Engineer: The target is a DUF1850 domain-containing protein from Pseudomonadota: MRIGKADRIRLLLVGSLWVGLLTGCAGSNQGPAAPSPWQLEIRRADQTLVAMVVLPPDGAWCMGWNHSVAGFPVRDCYGVADGVLRLESSHQPDFAAGLGHIEGRGRMESDGEGGYRILDINEPVPGNAYWLRVGASTVNHRILVETGDVSLSALAAGERVEVRLLGPLN

The starting nanobody, numbered sequentially, is: QVQLVESGGGLVQAGGSLRLSCAASGSTFGLWLMGWYRQAPGKQRDFLAVITYGGGTNYADSVKGRFTISRDNAKNTAYLQMNSLKVEDTAVYYCAAVEMGSYDFDYWGQGTQVTVSS

In silico complex, binder last:
């Protein structure tokens, strides 16, 4: 009697509260850990979702890959300022044919090992999105964030995908 | 999926000017860099100028001060204003473009002939 009746009465009351909680979604939590307002959405041309990547609060992330010709681990790093996705820095080899130093595009410094960092680029990504031709496994296009890497080459090698920043109202 | 089409080439007297255009079409979203190259008969393709989406530029020393690259992002079109043309500028002029995440000129136009007569 003590366990059965008390548990049934508690279960009925909890059941009503649980129905309300279930319909209200646990996502209405009052915790202080607000999620980042920024995510990357990666979709194929047919709009099939490839990946959704949560970004830190400043929207910081990098695209890393092994340049197929140079064999260099290139890193293009992005951030969000005023709701706009911007290329902030690049780590690249000494590219020929005008791809290296570009006047008015950031500040170049040697990495001491034959590559260069271009800092303070601050170049907007139009529409907060761009098409990427995803390389093979040897290129290994990957999104680098604090929480871990997401290999696009593992998911969509040889395809064109749209990399799109989503904000709080997207 | 990106197509580049050059126009504005032709015959011009030495000391004259030409303006080349390069219109990009197709999946042009994310073309961060557009550039101009040229190739004279029997020579390798030479870099001339590049421009980023944000307006950063780089020029080959041989054309600095005579050539100006510009870009209309709303039209996905790059321009090369060529002033003080010399006979040595005679070549086929090519437009090229780079997507974000590449650093390879994967897209090239068909080229437009520029001929500078003395």

Analyst: All structures and effects here are computed, not measured in experiments.

Engineer: Should I expect histidine in place of the binder's Phe29, with methionine in place of Asp106, to boost binding?

Analyst: No, expect a steep decline, so the start remains our reference. Phe29 rests against target Ala129, Tyr130 and Trp131, and Asp106 forms a salt bridge with target Arg133, which neutral methionine cannot do. The variant has no reliable pose, and either mutation could be responsible.

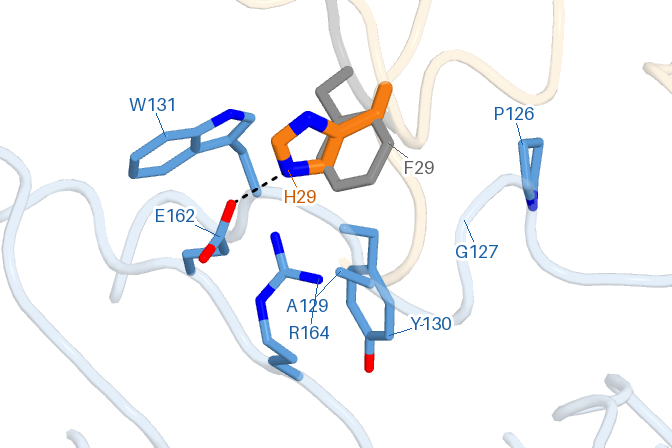
Histidine in place of Phe29 near target Tyr130 and Trp131, with the old side chain gray, the new orange and target residues blue. Throughout, dashed lines are the polar contacts of just the one model drawn; the discussion ignores those that don't recur across predictions.

Engineer: Does a variant with threonine in place of both Phe29 and Ser102 bind worse than the reference?

Analyst: No, it's predicted to bind better and becomes the reference. Thr29 only grazes the target patch that phenylalanine covered, so a ring there seems dispensable. In CDR3, Thr102 keeps the backbone hydrogen bond to target His67 and adds one to Trp65, perhaps steadying the loop.

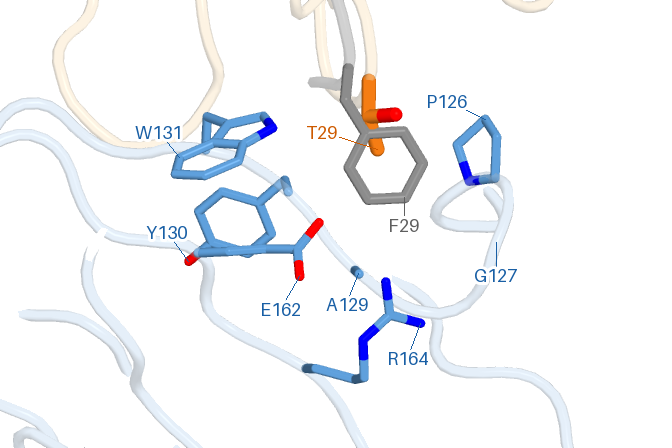
Threonine in place of Phe29, beside target Ala129, Tyr130 and Trp131.

Engineer: What do tryptophan in place of Tyr103 and methionine in place of Phe105 do to the strength of the complex?

Analyst: They weaken it greatly in the prediction. Trp103 still reaches target Trp65, Phe95 and Asp76, but loses tyrosine's contact with Val74 and backbone bond to His67. Met105 touches target Leu99 as phenylalanine did, so I suspect the larger ring at 103 fits poorly.

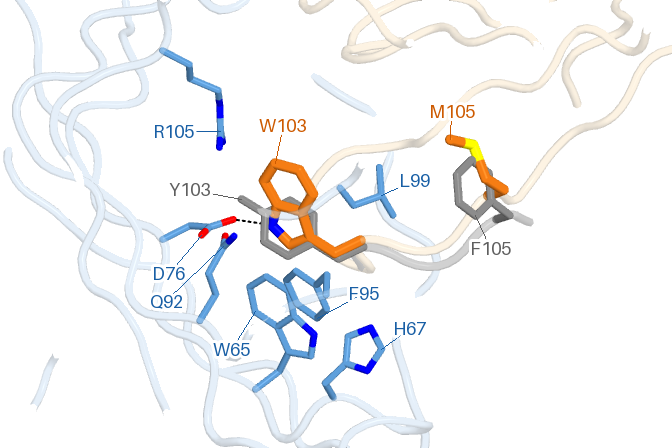
Tryptophan in place of Tyr103 and methionine in place of Phe105, with target Trp65, Phe95 and Leu99.

Engineer: Are alanine in place of Thr57 and leucine in place of Thr102 tolerated without loss of affinity?

Analyst: No, predicted affinity falls sharply, and no dependable pose emerges. Thr57 only brushes the target, whereas Thr102 bonds through its backbone to target Trp65 and His67. Leucine may be too bulky there, though the pair can't be separated.

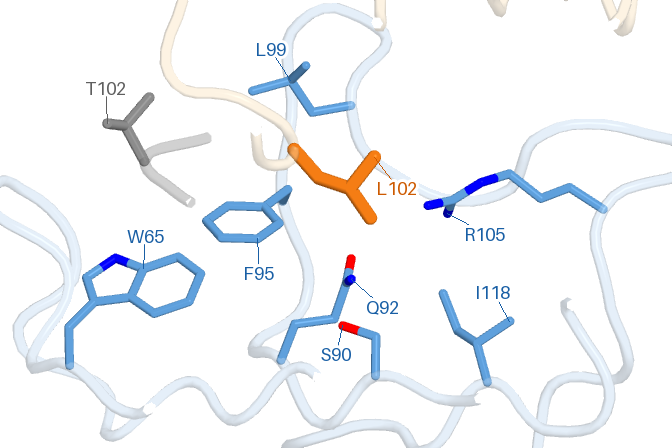
Leucine in place of Thr102, overlaid on the earlier pose near target Trp65 and Phe95.

Engineer: Should I expect a boost from arginine in place of Ser27, valine in place of Thr102 and asparagine in place of Tyr107?

Analyst: No, expect a decline. Ser27 and Tyr107 both hydrogen-bond to target Arg160. Asn107 loses that link, and Arg27 brings a positive charge close to it, which probably repels. Val102 keeps the backbone bond to target His67 and touches Arg133, but drops the bond to Trp65.

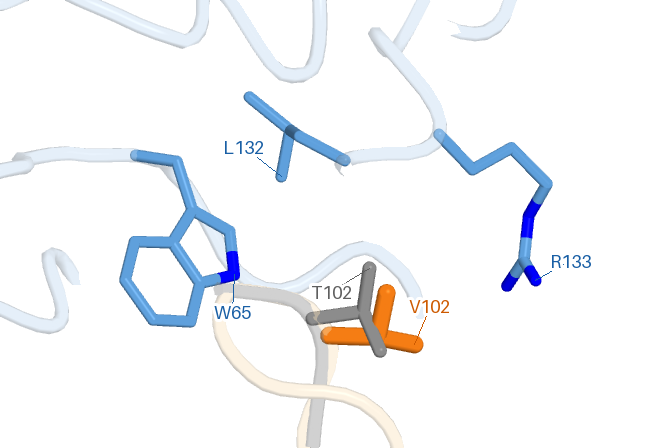
Valine in place of Thr102, with target Trp65, Leu132 and Arg133.

Engineer: Is a variant with histidine in place of Met100 and proline in place of Gly101 worse at binding than the reference?

Analyst: Yes, it's predicted to be far worse. Met100 lies against target Tyr78, Leu87, Val125 and Tyr130. The pose shifts, with Pro101 taking over much of that patch and His100 moving to target Tyr130 and Leu132. Gly101's backbone bond to target His141 disappears, possibly because proline stiffens the loop and lacks an amide hydrogen.

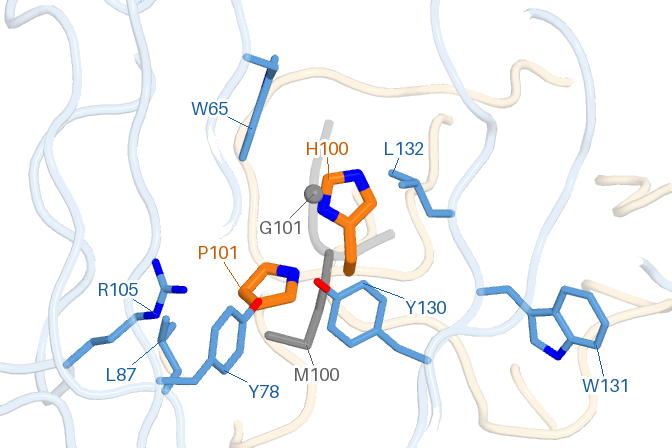
Histidine in place of Met100 and proline in place of Gly101, near target Tyr78, Leu87 and Tyr130.

Engineer: How do tyrosine in place of Trp32, alanine in place of Gly55 and histidine in place of Met100 affect the complex?

Analyst: They strengthen it in the model, giving a new reference. His100 retains methionine's contacts with target Leu87 and Tyr130 and hydrogen-bonds to Tyr78, which casts suspicion on the previous variant's proline. Tyr32 gives up tryptophan's contacts with target Ile102 and Glu123, but meets Leu87 and hydrogen-bonds to Arg105. Ala55 makes no lasting contact. Polar rings may suit this partly greasy, partly polar surface, though neither is tested alone.

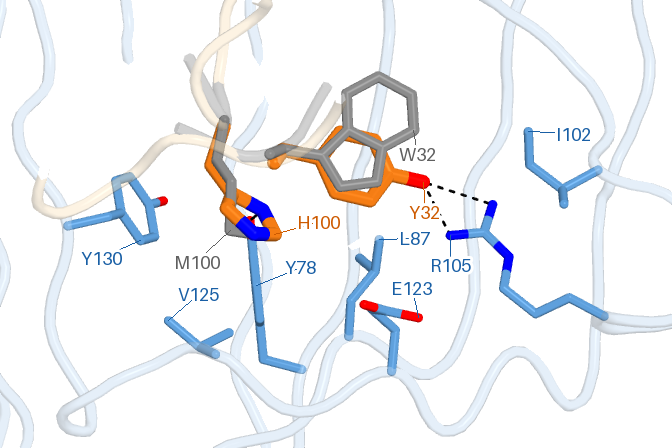
Histidine in place of Met100 and tyrosine in place of Trp32, with target Tyr78, Leu87 and Arg105.

Engineer: Does affinity hold with methionine in place of Thr29, phenylalanine in place of Leu33 and histidine in place of Glu99?

Analyst: No, the predicted loss is large, with no trustworthy pose. Histidine removes the negative charge that pairs Glu99 with target Arg160. The larger side chains might also disturb Thr29's backbone bond to target Trp131 or Leu33's fit against target Leu99.

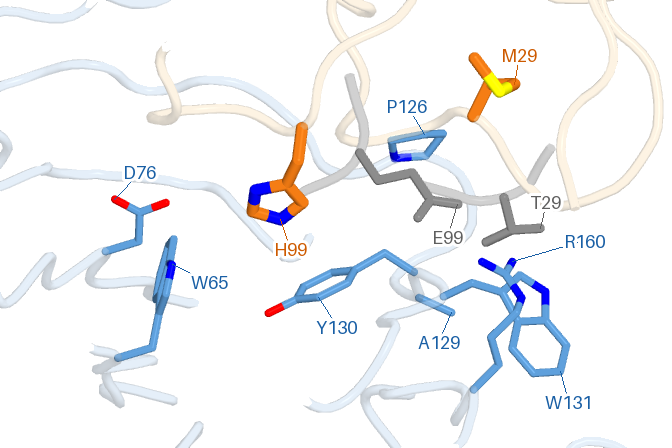
Methionine in place of Thr29 and histidine in place of Glu99, overlaid on the earlier pose near target Trp131 and Arg160.

Engineer: Should threonine in place of Ser27 and glycine in place of Ala55 boost binding?

Analyst: No, expect a large decline. Ser27 sits against target Trp131, while Thr27 merely skims Arg160. The pose shifts, breaking binder Thr29's backbone bond to target Trp131 and binder Tyr37's bond to target Ala97. Earlier references had Gly55, so threonine's extra branch is the likelier cause.

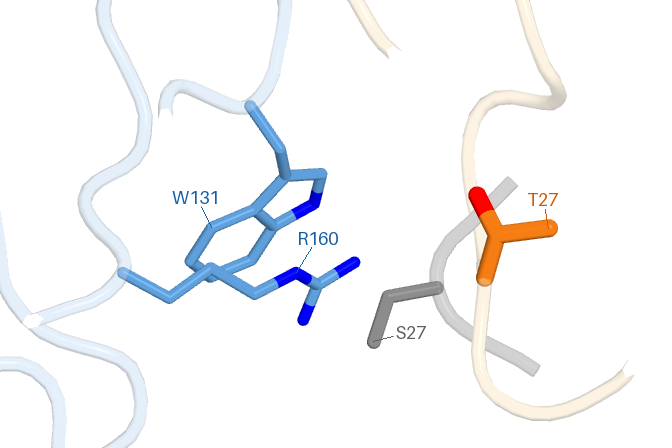
Threonine in place of Ser27, with target Trp131 and Arg160.

Engineer: Is binding worse with isoleucine in place of Leu33 and phenylalanine in place of Tyr107?

Analyst: No, it's predicted to be better, and this variant becomes the reference. Ile33 keeps the contact with target Leu99, while Phe107 loses tyrosine's hydrogen bonds to target Arg133 and Arg160. That doesn't explain a gain, but improved seating might: binder Tyr32 now bonds to target Glu123, and binder Thr57 pairs backbones with target Glu103.

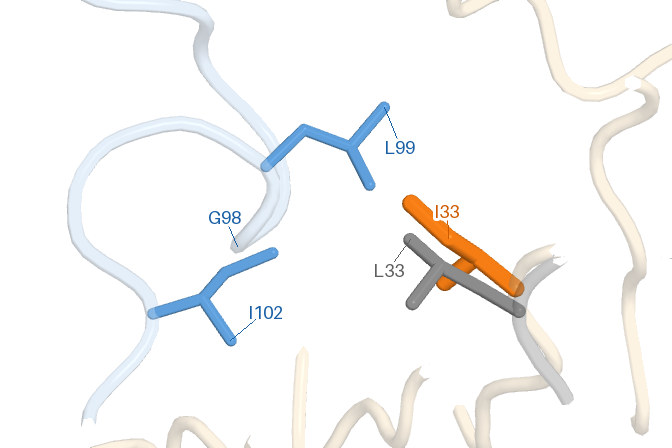
Isoleucine in place of Leu33, beside target Gly98, Leu99 and Ile102.

Engineer: What do proline in place of Gly101 and tryptophan in place of Tyr103 do to the complex?

Analyst: They weaken it severely in the prediction. Pro101 again forfeits the bond to target His141, and the pose shifts. Trp103 leaves tyrosine's pocket among target Trp65, Val74, Asp76 and Phe95 for Leu99 and Ile102. Both mutations have now appeared in two poor variants, though never alone.

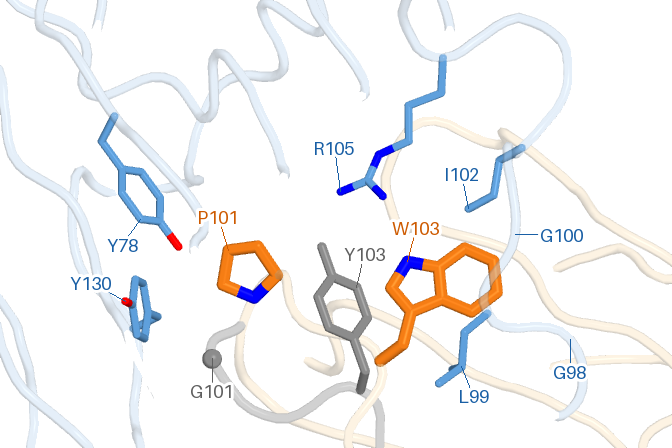
Tryptophan in place of Tyr103 and proline in place of Gly101, near target Tyr78, Leu99 and Ile102.

Engineer: Are serine in place of Thr29, leucine in place of Gly54 and aspartate in place of Tyr103 tolerated?

Analyst: No, predicted affinity drops heavily. Asp103 hydrogen-bonds to target Trp65 and Ser68, but loses tyrosine's ring packing and bonds to Asp76, Ser90 and Arg105. A short acid probably suits a pocket containing Asp76 poorly. Ser29 and Leu54 find other contacts but lose backbone bonds to target Trp131 and Glu123, respectively.

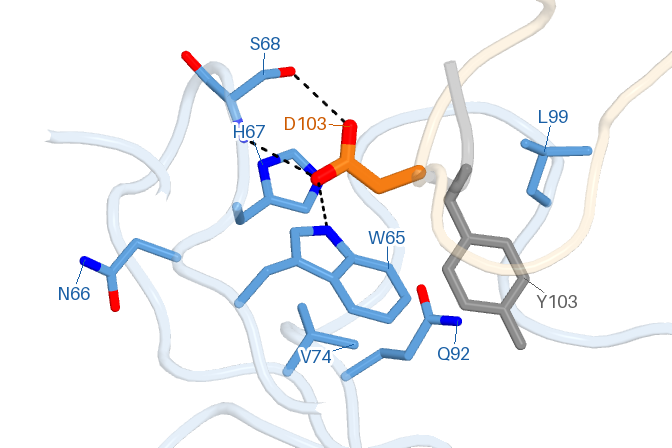
Aspartate in place of Tyr103, with target Trp65, His67 and Ser68.

Engineer: Should I expect phenylalanine in place of Thr29 and arginine in place of Thr57 to boost binding?

Analyst: No, expect about the same, so the reference stays. Phe29 trades the backbone bond to target Trp131 for packing against it. Arg57 preserves the backbone pairing with target Glu103, which may depend little on the side chain.

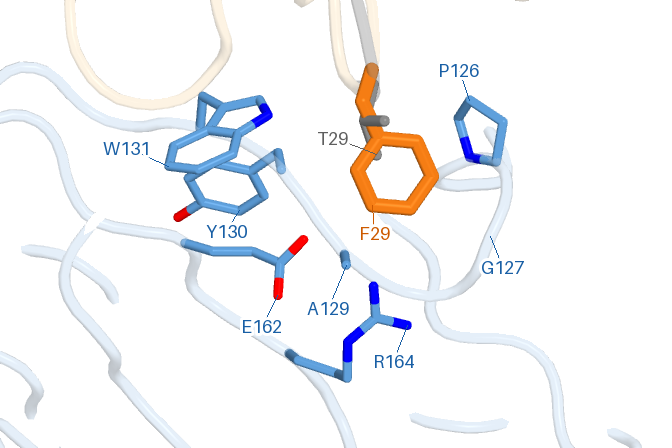
Phenylalanine in place of Thr29, near target Ala129 and Trp131.

Engineer: Is a variant with histidine in place of Asn58 and aspartate in place of Glu99 a worse binder?

Analyst: Yes, far worse by prediction. Asp99 keeps the salt bridge to target Arg160 and the contact with Trp131. The clearer loss is at 58, where asparagine bonds to the backbone of target Gly98 and His101 and histidine hardly reaches either. The small amide probably fits this loop better.

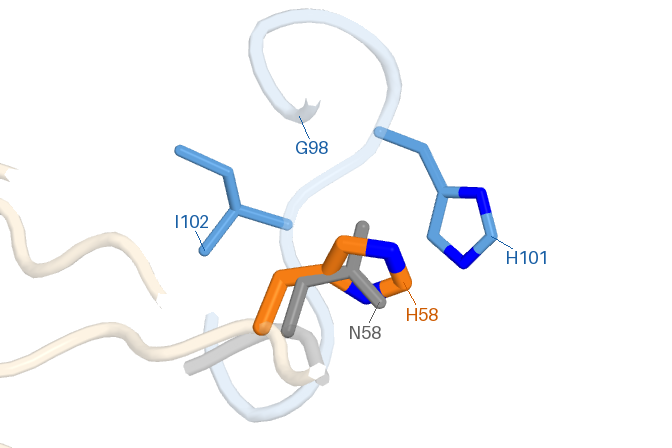
Histidine in place of Asn58, with target Gly98, His101 and Ile102.

Engineer: How do phenylalanine in place of Tyr32 and alanine in place of Gly56 change the strength of the complex?

Analyst: They're predicted to weaken it greatly. Phe32 still lies against target Leu87 and Arg105 but, lacking a hydroxyl, loses the hydrogen bonds to Arg105 and Glu123. Ala56 presses on target Arg105 where glycine only brushed it, so crowding may contribute too.

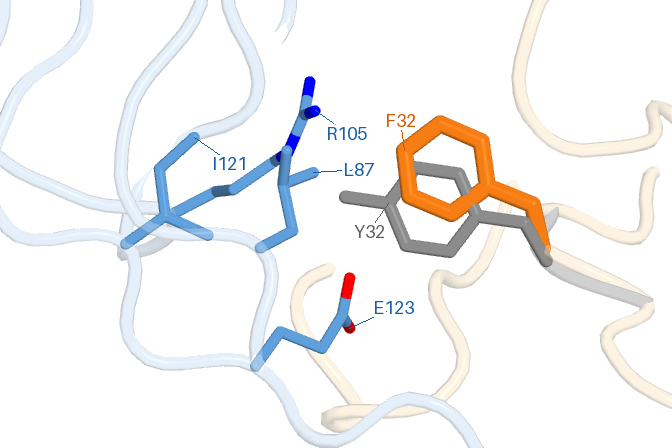
Phenylalanine in place of Tyr32, with target Leu87, Arg105 and Glu123.

Engineer: Which design comes out best?

Analyst: The reference carrying Thr29, Tyr32, Ile33, Ala55, His100, Thr102 and Phe107. It has a confidently modelled interface and is predicted to bind far better than the start: QVQLVESGGGLVQAGGSLRLSCAASGSTTGLYIMGWYRQAPGKQRDFLAVITYGAGTNYADSVKGRFTISRDNAKNTAYLQMNSLKVEDTAVYYCAAVEHGTYDFDFWGQGTQVTVSS

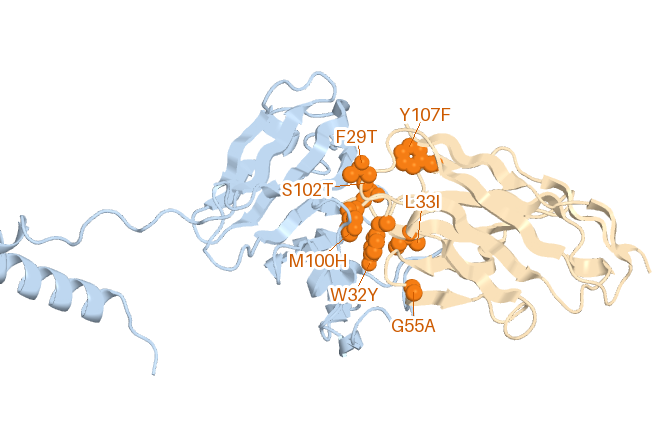
The final complex, with the target pale blue, the binder pale orange and side chains that differ from the start as orange spheres.

Engineer: What does this target want from a binder?

Analyst: In CDR3, the predictions favor Tyr103 in the target's pocket of Trp65, Val74, Asp76 and Phe95, with glycine at 101 and threonine at 102 making backbone bonds to target His141 and His67. They also favor His100 against target Tyr78 and Glu99 paired with target Arg160.

Elsewhere, they favor a small Ser27 by target Trp131, Tyr32 bridging target Arg105 and Glu123, and Gly54 bonding to that same glutamate. The target loop from Ala97 to Ile102 is held by the binder's hydrophobic Ile33, Phe47, Val50 and Phe105, with hydrogen bonds from Tyr37 and Asn58. Positions 29 and 57 appear more permissive.

Since the mutations come in groups, individual blame is an inference. Still, the predictions argue against proline at 101, tryptophan or aspartate at 103, leucine at 102, histidine at 58, removing Tyr32's hydroxyl, and placing positive charge beside target Arg160.